The starting design is a nanobody modelled against small ribosomal subunit protein uS10 from Mycoplasmopsis pulmonis, where it sits on a face made mostly of β-strands. The structures and all effects on binding described here are a model's estimates, and none has been measured.

Target sequence: MKKEKLAMKFKSFDHKLVDDAVKKVLILASKEKIDYSGPIPLPTKREIFTILRSVHVNKKSREQFERRTYKRFIVFNNPGPKFVEILKRTEMPAGVEVEFKVK

Starting design: QVQLVESGGGLVQAGGSLRLSCAASRSMSSILLVGWYRQAPGKQRELVADILIDGSTRYADSVKGRFTIARDNAKNTAYLQMNSLKPEDTAVYYCNAIYDGYSLEDLWGQGTQVTVSS

Backbone model:
């Protein structure tokens, strides 16, 4: 099947890392003159973890941690096999997860 | 699993209009990209139009100004309004979506026939 679109989803716990990864990919797209849509920010996932500590009966102590997952989405139009191989070989910053779907 | 169901195809005279619908079995808020491809007999399938979750749209040059894509998240449906139809628009139209589940999923509808008579 002809590669008509390449969808990319980026995830990280650090918004700077995810935005840097997106910029890196867009620079490559500009060099290869690939048309694209996005990047769009997807809803940030928030996870709240509550840890209860043993405390004296008259005192209650709670510690809460919040983890945010930042997400970005891009679609490239008619990327061609060269651009797809470039992206597959491109090293992403540590802490950034990238997912492809070619259609 | 998310299902896409197309409707709204049919036979129409040149210059007429049709509105295609693509209903999703799950919330459109998880559908990052939805659109239509079309395939005429003996030809390769081609993108007609798509729309991103943020409302950004893209159209094939052959349909710009005649076709309009929209999404209605409340009804879990995407629409393709096709105006000023031409015989060369005759094809099977397929709804296609990128769904954000555990991973990205590429989903296709069953196709709906659009026939434009001269």

Residues are numbered sequentially along each chain, not by an antibody scheme. The binder's CDR1 places Leu32 and Leu33 on a hydrophobic patch formed by the target's Leu42, Phe73 and Val75. CDR2 reaches target Lys5, Ser37, Ile40 and Asn77, while CDR3 lies across target Lys9, Glu99, Lys101 and Lys103. From the binder's framework, Tyr37 rests on target Glu4 and Lys103, and Leu47 on target Lys5.

Each trial makes several substitutions in the template, the best design so far, and is compared with it.

## Trial 1: positions 32, 34 and 103

The binder receives asparagine in place of Leu32, isoleucine in place of Val34 and threonine in place of Ser103, and predicted binding is far weaker. No reliable pose emerges. Of the original residues, only Leu32 has substantial contacts, with target Leu42 and Phe73, and a small polar amide probably covers these hydrophobic side chains poorly.

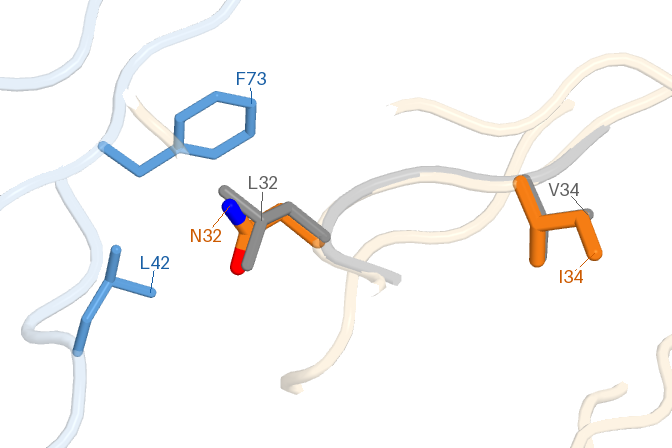
Asparagine in place of Leu32 and isoleucine in place of Val34, overlaid on the template's pose near target Leu42 and Phe73, with old side chains gray, new ones orange and target residues blue. Dashes in these pictures mark polar contacts in a single prediction; the description keeps to bonds found in a majority of the models.

## Trial 2: positions 32, 58 and 100

Arginine in place of Leu32, glutamine in place of Arg58 and leucine in place of Asp100 give a large predicted loss. The pose becomes uncertain, so only the old contacts guide interpretation. Leucine cannot reproduce the salt bridge from Asp100 to target Lys9, and arginine brings charge to a position that faces hydrophobic residues.

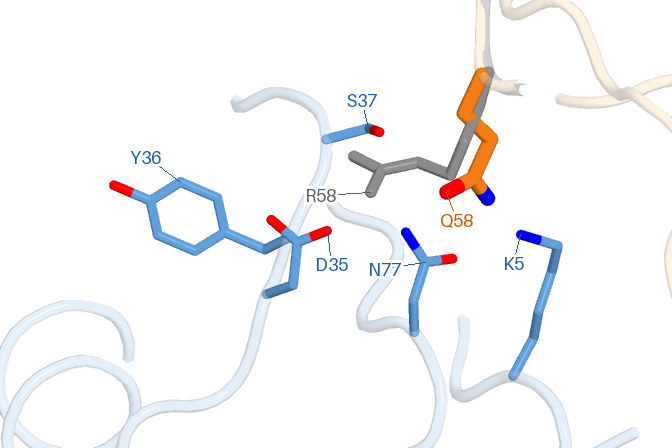
Glutamine in place of Arg58, overlaid on the template's pose near target Lys5, Ser37 and Asn77.

## Trial 3: positions 50, 58 and 98

With tyrosine in place of each of Asp50, Arg58 and Ile98, the design ranks far lower. The model cannot place it with confidence. In the template, Asp50 pairs with target Lys5, Arg58 hydrogen-bonds to target Ser37, and Ile98 lies against target Lys103. The rings remove the charge pair and may also crowd the interface.

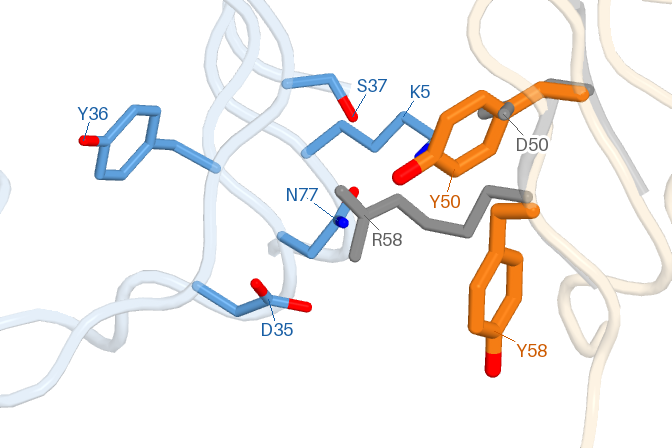
Tyrosines in place of Arg58 and Asp50, overlaid on the template's pose near target Lys5, Ser37 and Asn77.

## Trial 4: positions 50, 58 and 100

Lysine in place of Asp50, leucine in place of Arg58 and asparagine in place of Asp100 are together predicted to be strongly deleterious. No dependable pose remains. The carboxylates that paired with target Lys5 and Lys9 are gone, and the new lysine would probably repel Lys5.

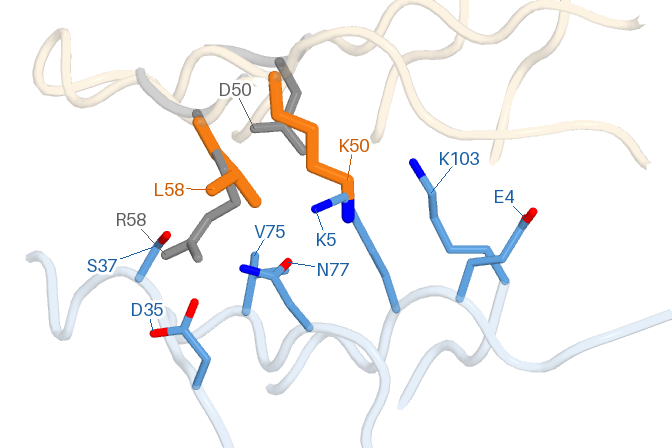
Leucine in place of Arg58 and lysine in place of Asp50, overlaid on the template's pose near target Lys5 and Asn77.

## Trial 5: positions 58, 98 and 106

For asparagine in place of Arg58, lysine in place of Ile98 and glutamate in place of Asp106, the predicted effect is strongly negative. The binder's placement is unresolved. Glutamate preserves the charge beside target Lys101, but lysine sets a positive charge where Ile98 met target Lys103. The short asparagine may also fail to reach target Ser37 and Asn77.

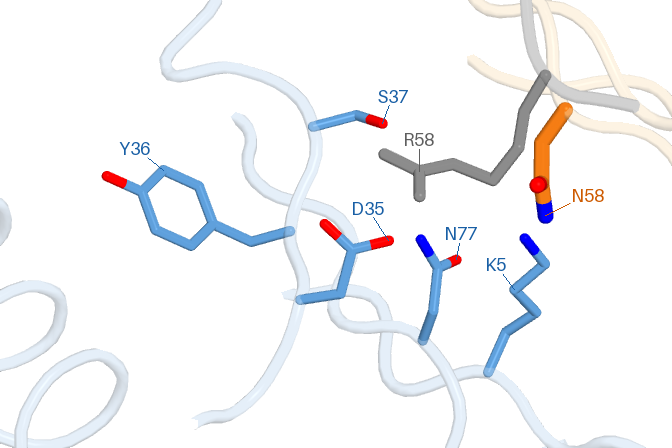
Asparagine in place of Arg58, with target Lys5, Ser37 and Asn77.

## Trial 6: positions 32, 52 and 106

Tryptophan in place of Leu32, threonine in place of Leu52 and leucine in place of Asp106 make predicted binding much weaker. The model settles on no pose. Both original leucines touch target Phe73, so enlarging one and shrinking the other may spoil the fit. The binder also loses a negative charge beside target Lys101.

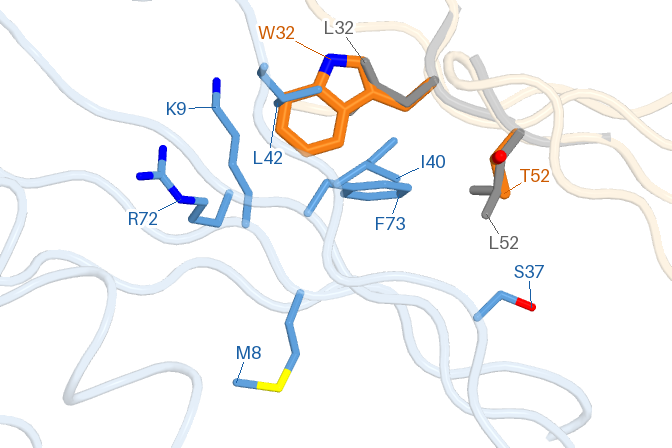
Tryptophan in place of Leu32 and threonine in place of Leu52, overlaid on the template's pose near target Ser37, Leu42 and Phe73.

## Trial 7: positions 32, 54 and 96

This variant has methionine in place of Leu32, valine in place of Asp54 and glutamine in place of Asn96, and it ranks far lower. Its pose is unreliable, which the old contacts do not readily explain: methionine remains hydrophobic, and valine would seem to suit target Ile40. Possibly the longer glutamine misplaces the hydrogen bond to target Lys103.

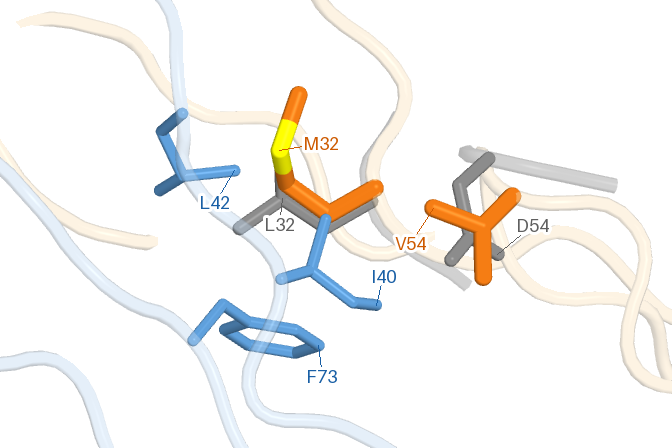
Methionine in place of Leu32 and valine in place of Asp54, with target Ile40, Leu42 and Phe73.

## Trial 8: positions 34, 100 and 103

A binder with isoleucine in place of Val34, asparagine in place of Asp100 and threonine in place of Ser103 shows a large predicted loss. It has no trustworthy pose. Val34 and Ser103 contribute little direct contact, so suspicion falls on asparagine, which keeps the shape of Asp100 but lacks the charge to pair with target Lys9.

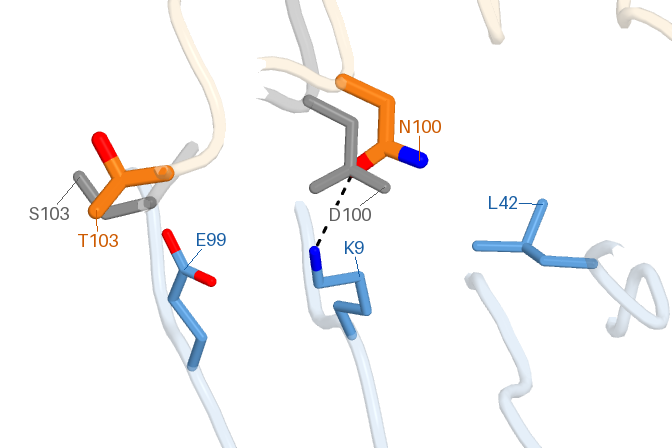
Asparagine in place of Asp100 and threonine in place of Ser103, with target Lys9, Leu42 and Glu99.

## Trial 9: positions 32, 54 and 58

Glutamine in place of Leu32, methionine in place of Asp54 and asparagine in place of Arg58 have a strongly negative predicted effect. The arrangement of the complex is left in doubt. A polar group would now face target Leu42 and Phe73, while CDR2 changes where it met target Ile40, Ser37 and Asn77. Any of these changes could contribute.

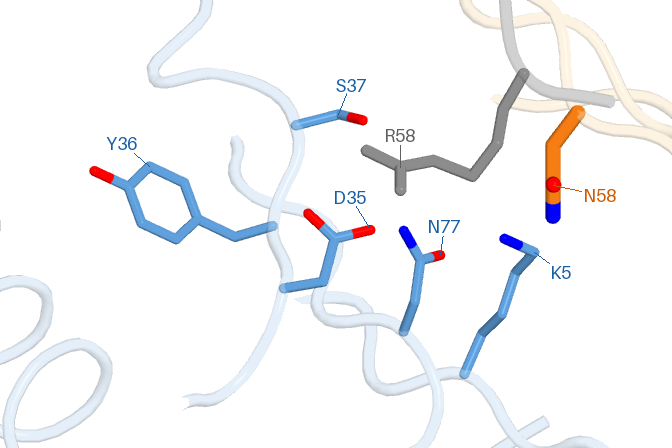
Asparagine in place of Arg58, beside target Lys5, Ser37 and Asn77.

## Trial 10: positions 32, 54 and 58

With tryptophan in place of Leu32, glutamate in place of Asp54 and histidine in place of Arg58, predicted binding is far weaker. Again there is no firm pose. Tryptophan may be too bulky against target Leu42 and Phe73, and histidine lacks arginine's reach toward target Ser37 and Asn77.

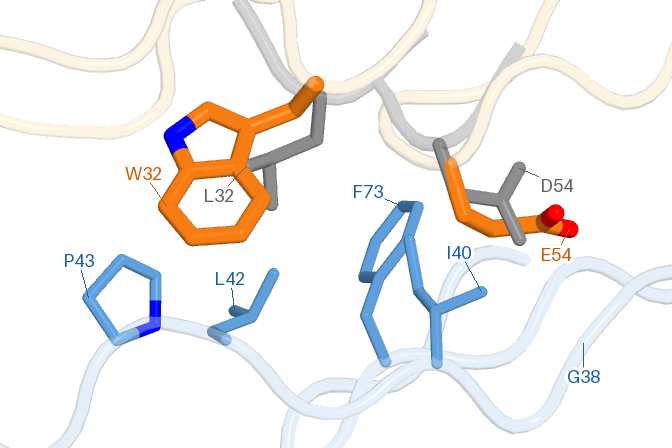
Tryptophan in place of Leu32 and glutamate in place of Asp54, overlaid on the template's pose near target Ile40, Leu42 and Phe73.

## Trial 11: positions 33, 56 and 102

Glutamate in place of Leu33, threonine in place of Ser56 and aspartate in place of Tyr102 give a predicted gain. Where Leu33 lay against target Lys5 and Val75, Glu33 forms salt bridges with target Lys5 and Lys103. Thr56 only grazes target Ser37, and Asp102 makes no stable contact. Target Phe73 also gains contact with the binder's Ile98 and loses it with Leu52.

The new charge pairing is the likeliest explanation, although it is not tested alone. All three substitutions are carried into the template.

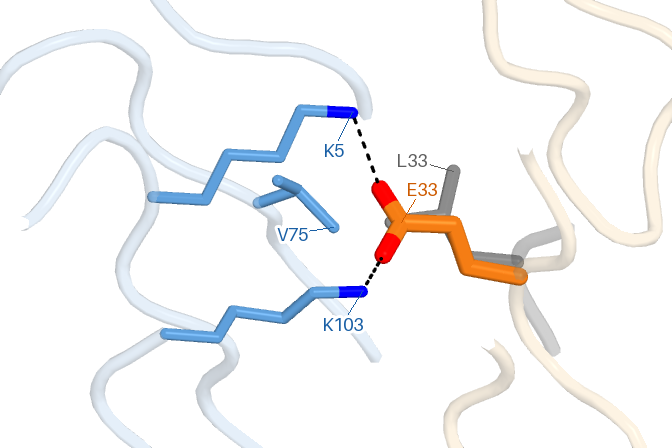
Glutamate in place of Leu33, with target Lys5, Val75 and Lys103.

## Trial 12: positions 58, 103 and 104

The binder takes asparagine in place of Arg58 and arginine in place of both Ser103 and Leu104, and the predicted effect is strongly negative. No convincing pose is found. Leu104 rests on target Lys9 and Glu99, with a backbone hydrogen bond to the latter. The arginines might pair with Glu99, but repulsion from the surrounding lysines plausibly outweighs this.

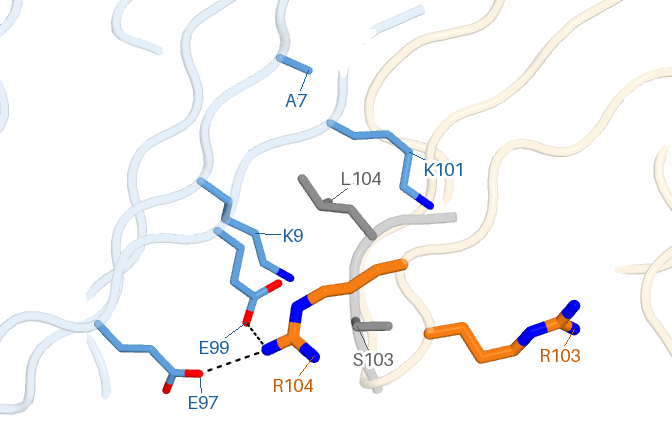
Arginines in place of Leu104 and Ser103, with target Lys9, Glu99 and Lys101.

## Trial 13: positions 34, 58 and 99

Isoleucine in place of Val34, lysine in place of Arg58 and aspartate in place of Tyr99 are together predicted to be beneficial. Lys58 still lies against target Asn77. It gives up arginine's hydrogen bonds to target Ser37 and Asn77, but also avoids its close approach to the like-charged target Lys5. Neither Ile34 nor Asp99 contacts the target steadily.

Elsewhere, the binder's Tyr37 and Leu47 gain packing on target Glu4, and Asn96 on target Lys103, while Glu33 loses its bridge to target Lys5. Reduced repulsion and a more negative binder may both help. This variant becomes the template, and the presence of Ile34 suggests that it was not the main liability in trials 1 and 8.

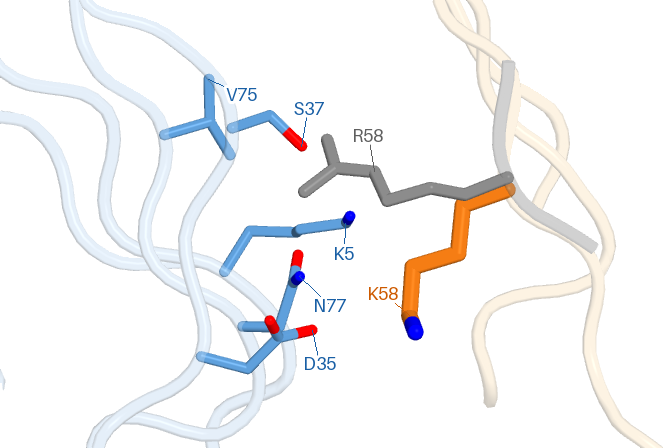
Lysine in place of Arg58, with target Lys5, Ser37 and Asn77.

## Trial 14: positions 32, 56 and 96

Asparagine in place of Leu32, alanine in place of Thr56 and methionine in place of Asn96 bring a large predicted loss. The pose is no longer well defined. Thr56 is peripheral, so the likelier causes are poorer cover of target Leu42 and Phe73 and removal of the amide that hydrogen-bonds to target Lys103.

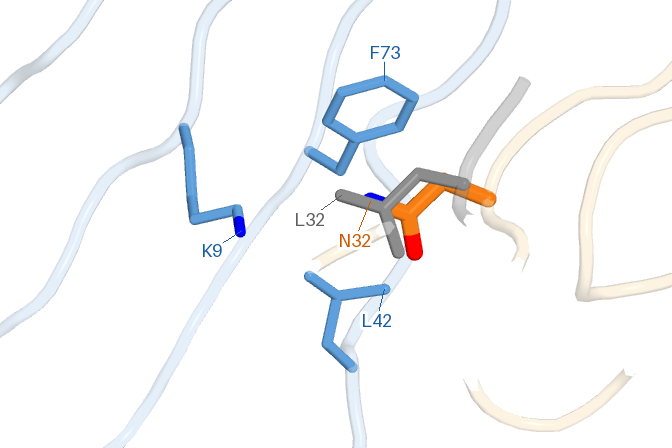
Asparagine in place of Leu32, with target Lys9, Leu42 and Phe73.

## Trial 15: positions 32, 54 and 103

Given phenylalanine in place of Leu32, serine in place of Asp54 and isoleucine in place of Ser103, the design ranks much lower. It cannot be positioned reliably. Phenylalanine is chemically suited to target Leu42 and Phe73, so shape may matter here, although serine also alters the contact with target Ile40 and removes a negative charge.

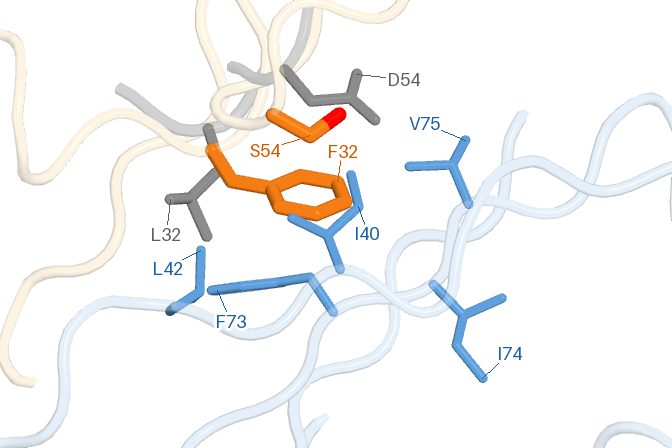
Phenylalanine in place of Leu32 and serine in place of Asp54, with target Ile40, Leu42 and Phe73.

## Trial 16: positions 50, 98 and 102

Serine in place of Asp50, histidine in place of Ile98 and glutamate in place of Asp102 are predicted to be highly deleterious. The model offers no credible pose. Serine forfeits the salt bridge to target Lys5. In this template Ile98 nestles among target Ala7, Phe73, Lys101 and Lys103, a site that a polar ring may fill poorly.

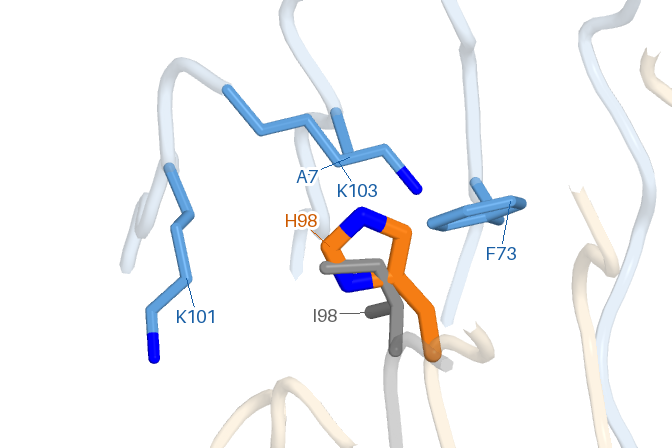
Histidine in place of Ile98, with target Ala7, Phe73, Lys101 and Lys103.

## Trial 17: positions 50, 96 and 104

With leucine in place of Asp50, serine in place of Asn96 and glutamine in place of Leu104, predicted binding is much weaker. Here the new contacts can be read. Ser96 keeps the hydrogen bond to target Lys103, but Leu50 only brushes target Lys5 and Asn77. Gln104 scarcely meets target Glu99 and Lys101, losing the leucine's packing and backbone hydrogen bond.

The binder's Glu33 switches its salt bridge from target Lys103 to Lys5, and its Tyr37 hydrogen-bonds to that lysine. These adjustments apparently do not compensate.

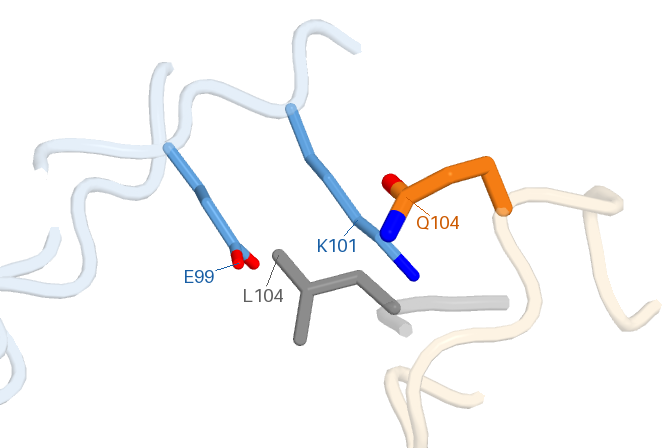
Glutamine in place of Leu104, with the template overlaid on the variant's pose near target Glu99 and Lys101.

## Trial 18: positions 54, 103 and 106

Tyrosine in place of Asp54, threonine in place of Ser103 and glutamine in place of Asp106 produce a large predicted loss. Tyr54 keeps contact with target Ile40, adds packing on target Pro41 and hydrogen-bonds to its backbone. Gln106 leaves target Lys101 for the backbone and side chain of target Lys103, while the binder's Thr103 remains marginal.

The pose shifts, however: Glu33 trades target Lys103 for Lys5, and the binder's Leu47 loses its packing and backbone hydrogen bond with target Glu4. The new local contacts seem not to repay this displacement and the loss of negative charge.

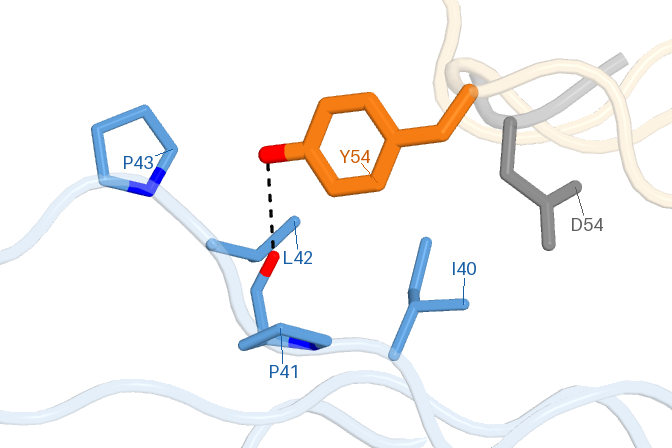
Tyrosine in place of Asp54, with target Ile40, Pro41 and Leu42.

## Trial 19: positions 32, 50 and 54

For proline in place of Leu32, asparagine in place of Asp50 and tryptophan in place of Asp54, the predicted effect is strongly negative. No clear pose survives. Proline may distort CDR1 over target Leu42 and Phe73, asparagine cannot form a salt bridge with target Lys5, and tryptophan adds considerable bulk beside target Ile40.

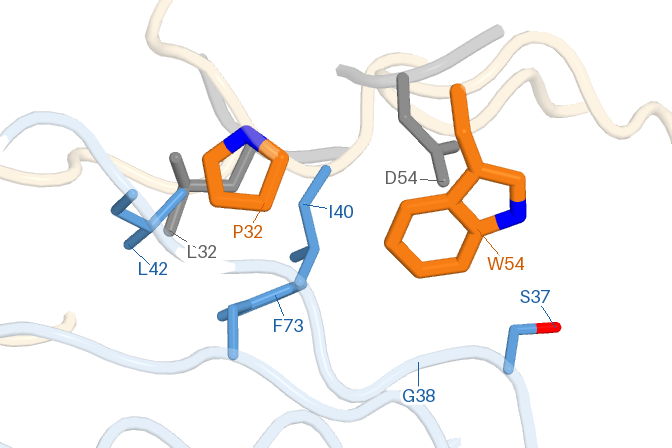
Proline in place of Leu32 and tryptophan in place of Asp54, with target Ile40, Leu42 and Phe73.

## What the target asks of a binder

The best design is that of trial 13, which ranks far higher than the start and has a confidently modelled interface. It carries Glu33, Ile34, Thr56, Lys58, Asp99 and Asp102.

Final design: QVQLVESGGGLVQAGGSLRLSCAASRSMSSILEIGWYRQAPGKQRELVADILIDGTTKYADSVKGRFTIARDNAKNTAYLQMNSLKPEDTAVYYCNAIDDGDSLEDLWGQGTQVTVSS

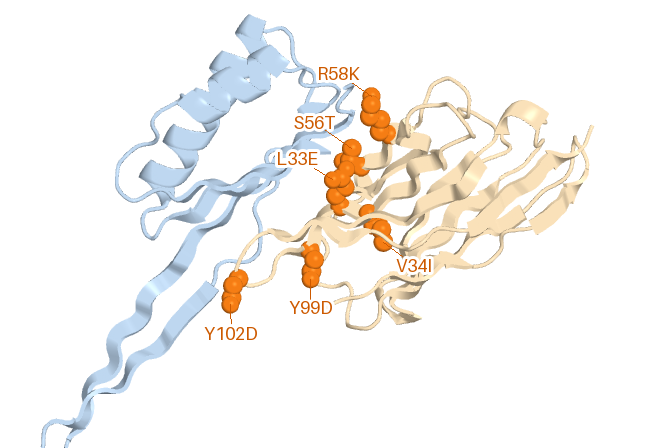
The final complex, with the target pale blue, the binder pale orange and the side chains that differ from the start as orange spheres.

Because substitutions always came in groups, preferences at single positions are inferences. The predictions chiefly favor acidic binder residues facing the target's lysines: Glu33 at Lys103, Asp50 at Lys5, Asp100 at Lys9 and Asp106 beside Lys101. They also favor medium-sized aliphatic side chains, with binder Leu32 on target Leu42 and Phe73, Leu52 on target Ile40 and Val75, Ile98 between target Ala7, Phe73 and the adjacent lysines, and Leu104 along target Lys9, Glu99 and Lys101.

Around these, the favored binder keeps Asp54 against target Ile40, a hydrogen-bonding Asn96 at target Lys103, a long Lys58 reaching target Asn77, and framework Tyr37 and Leu47 on target Glu4. The predictions argue against neutralizing the paired aspartates, adding positive charge to CDR3 or introducing bulky rings at the interface. Leu32 is best left alone, since every variant that replaces it, even with another hydrophobic residue, ranks far lower.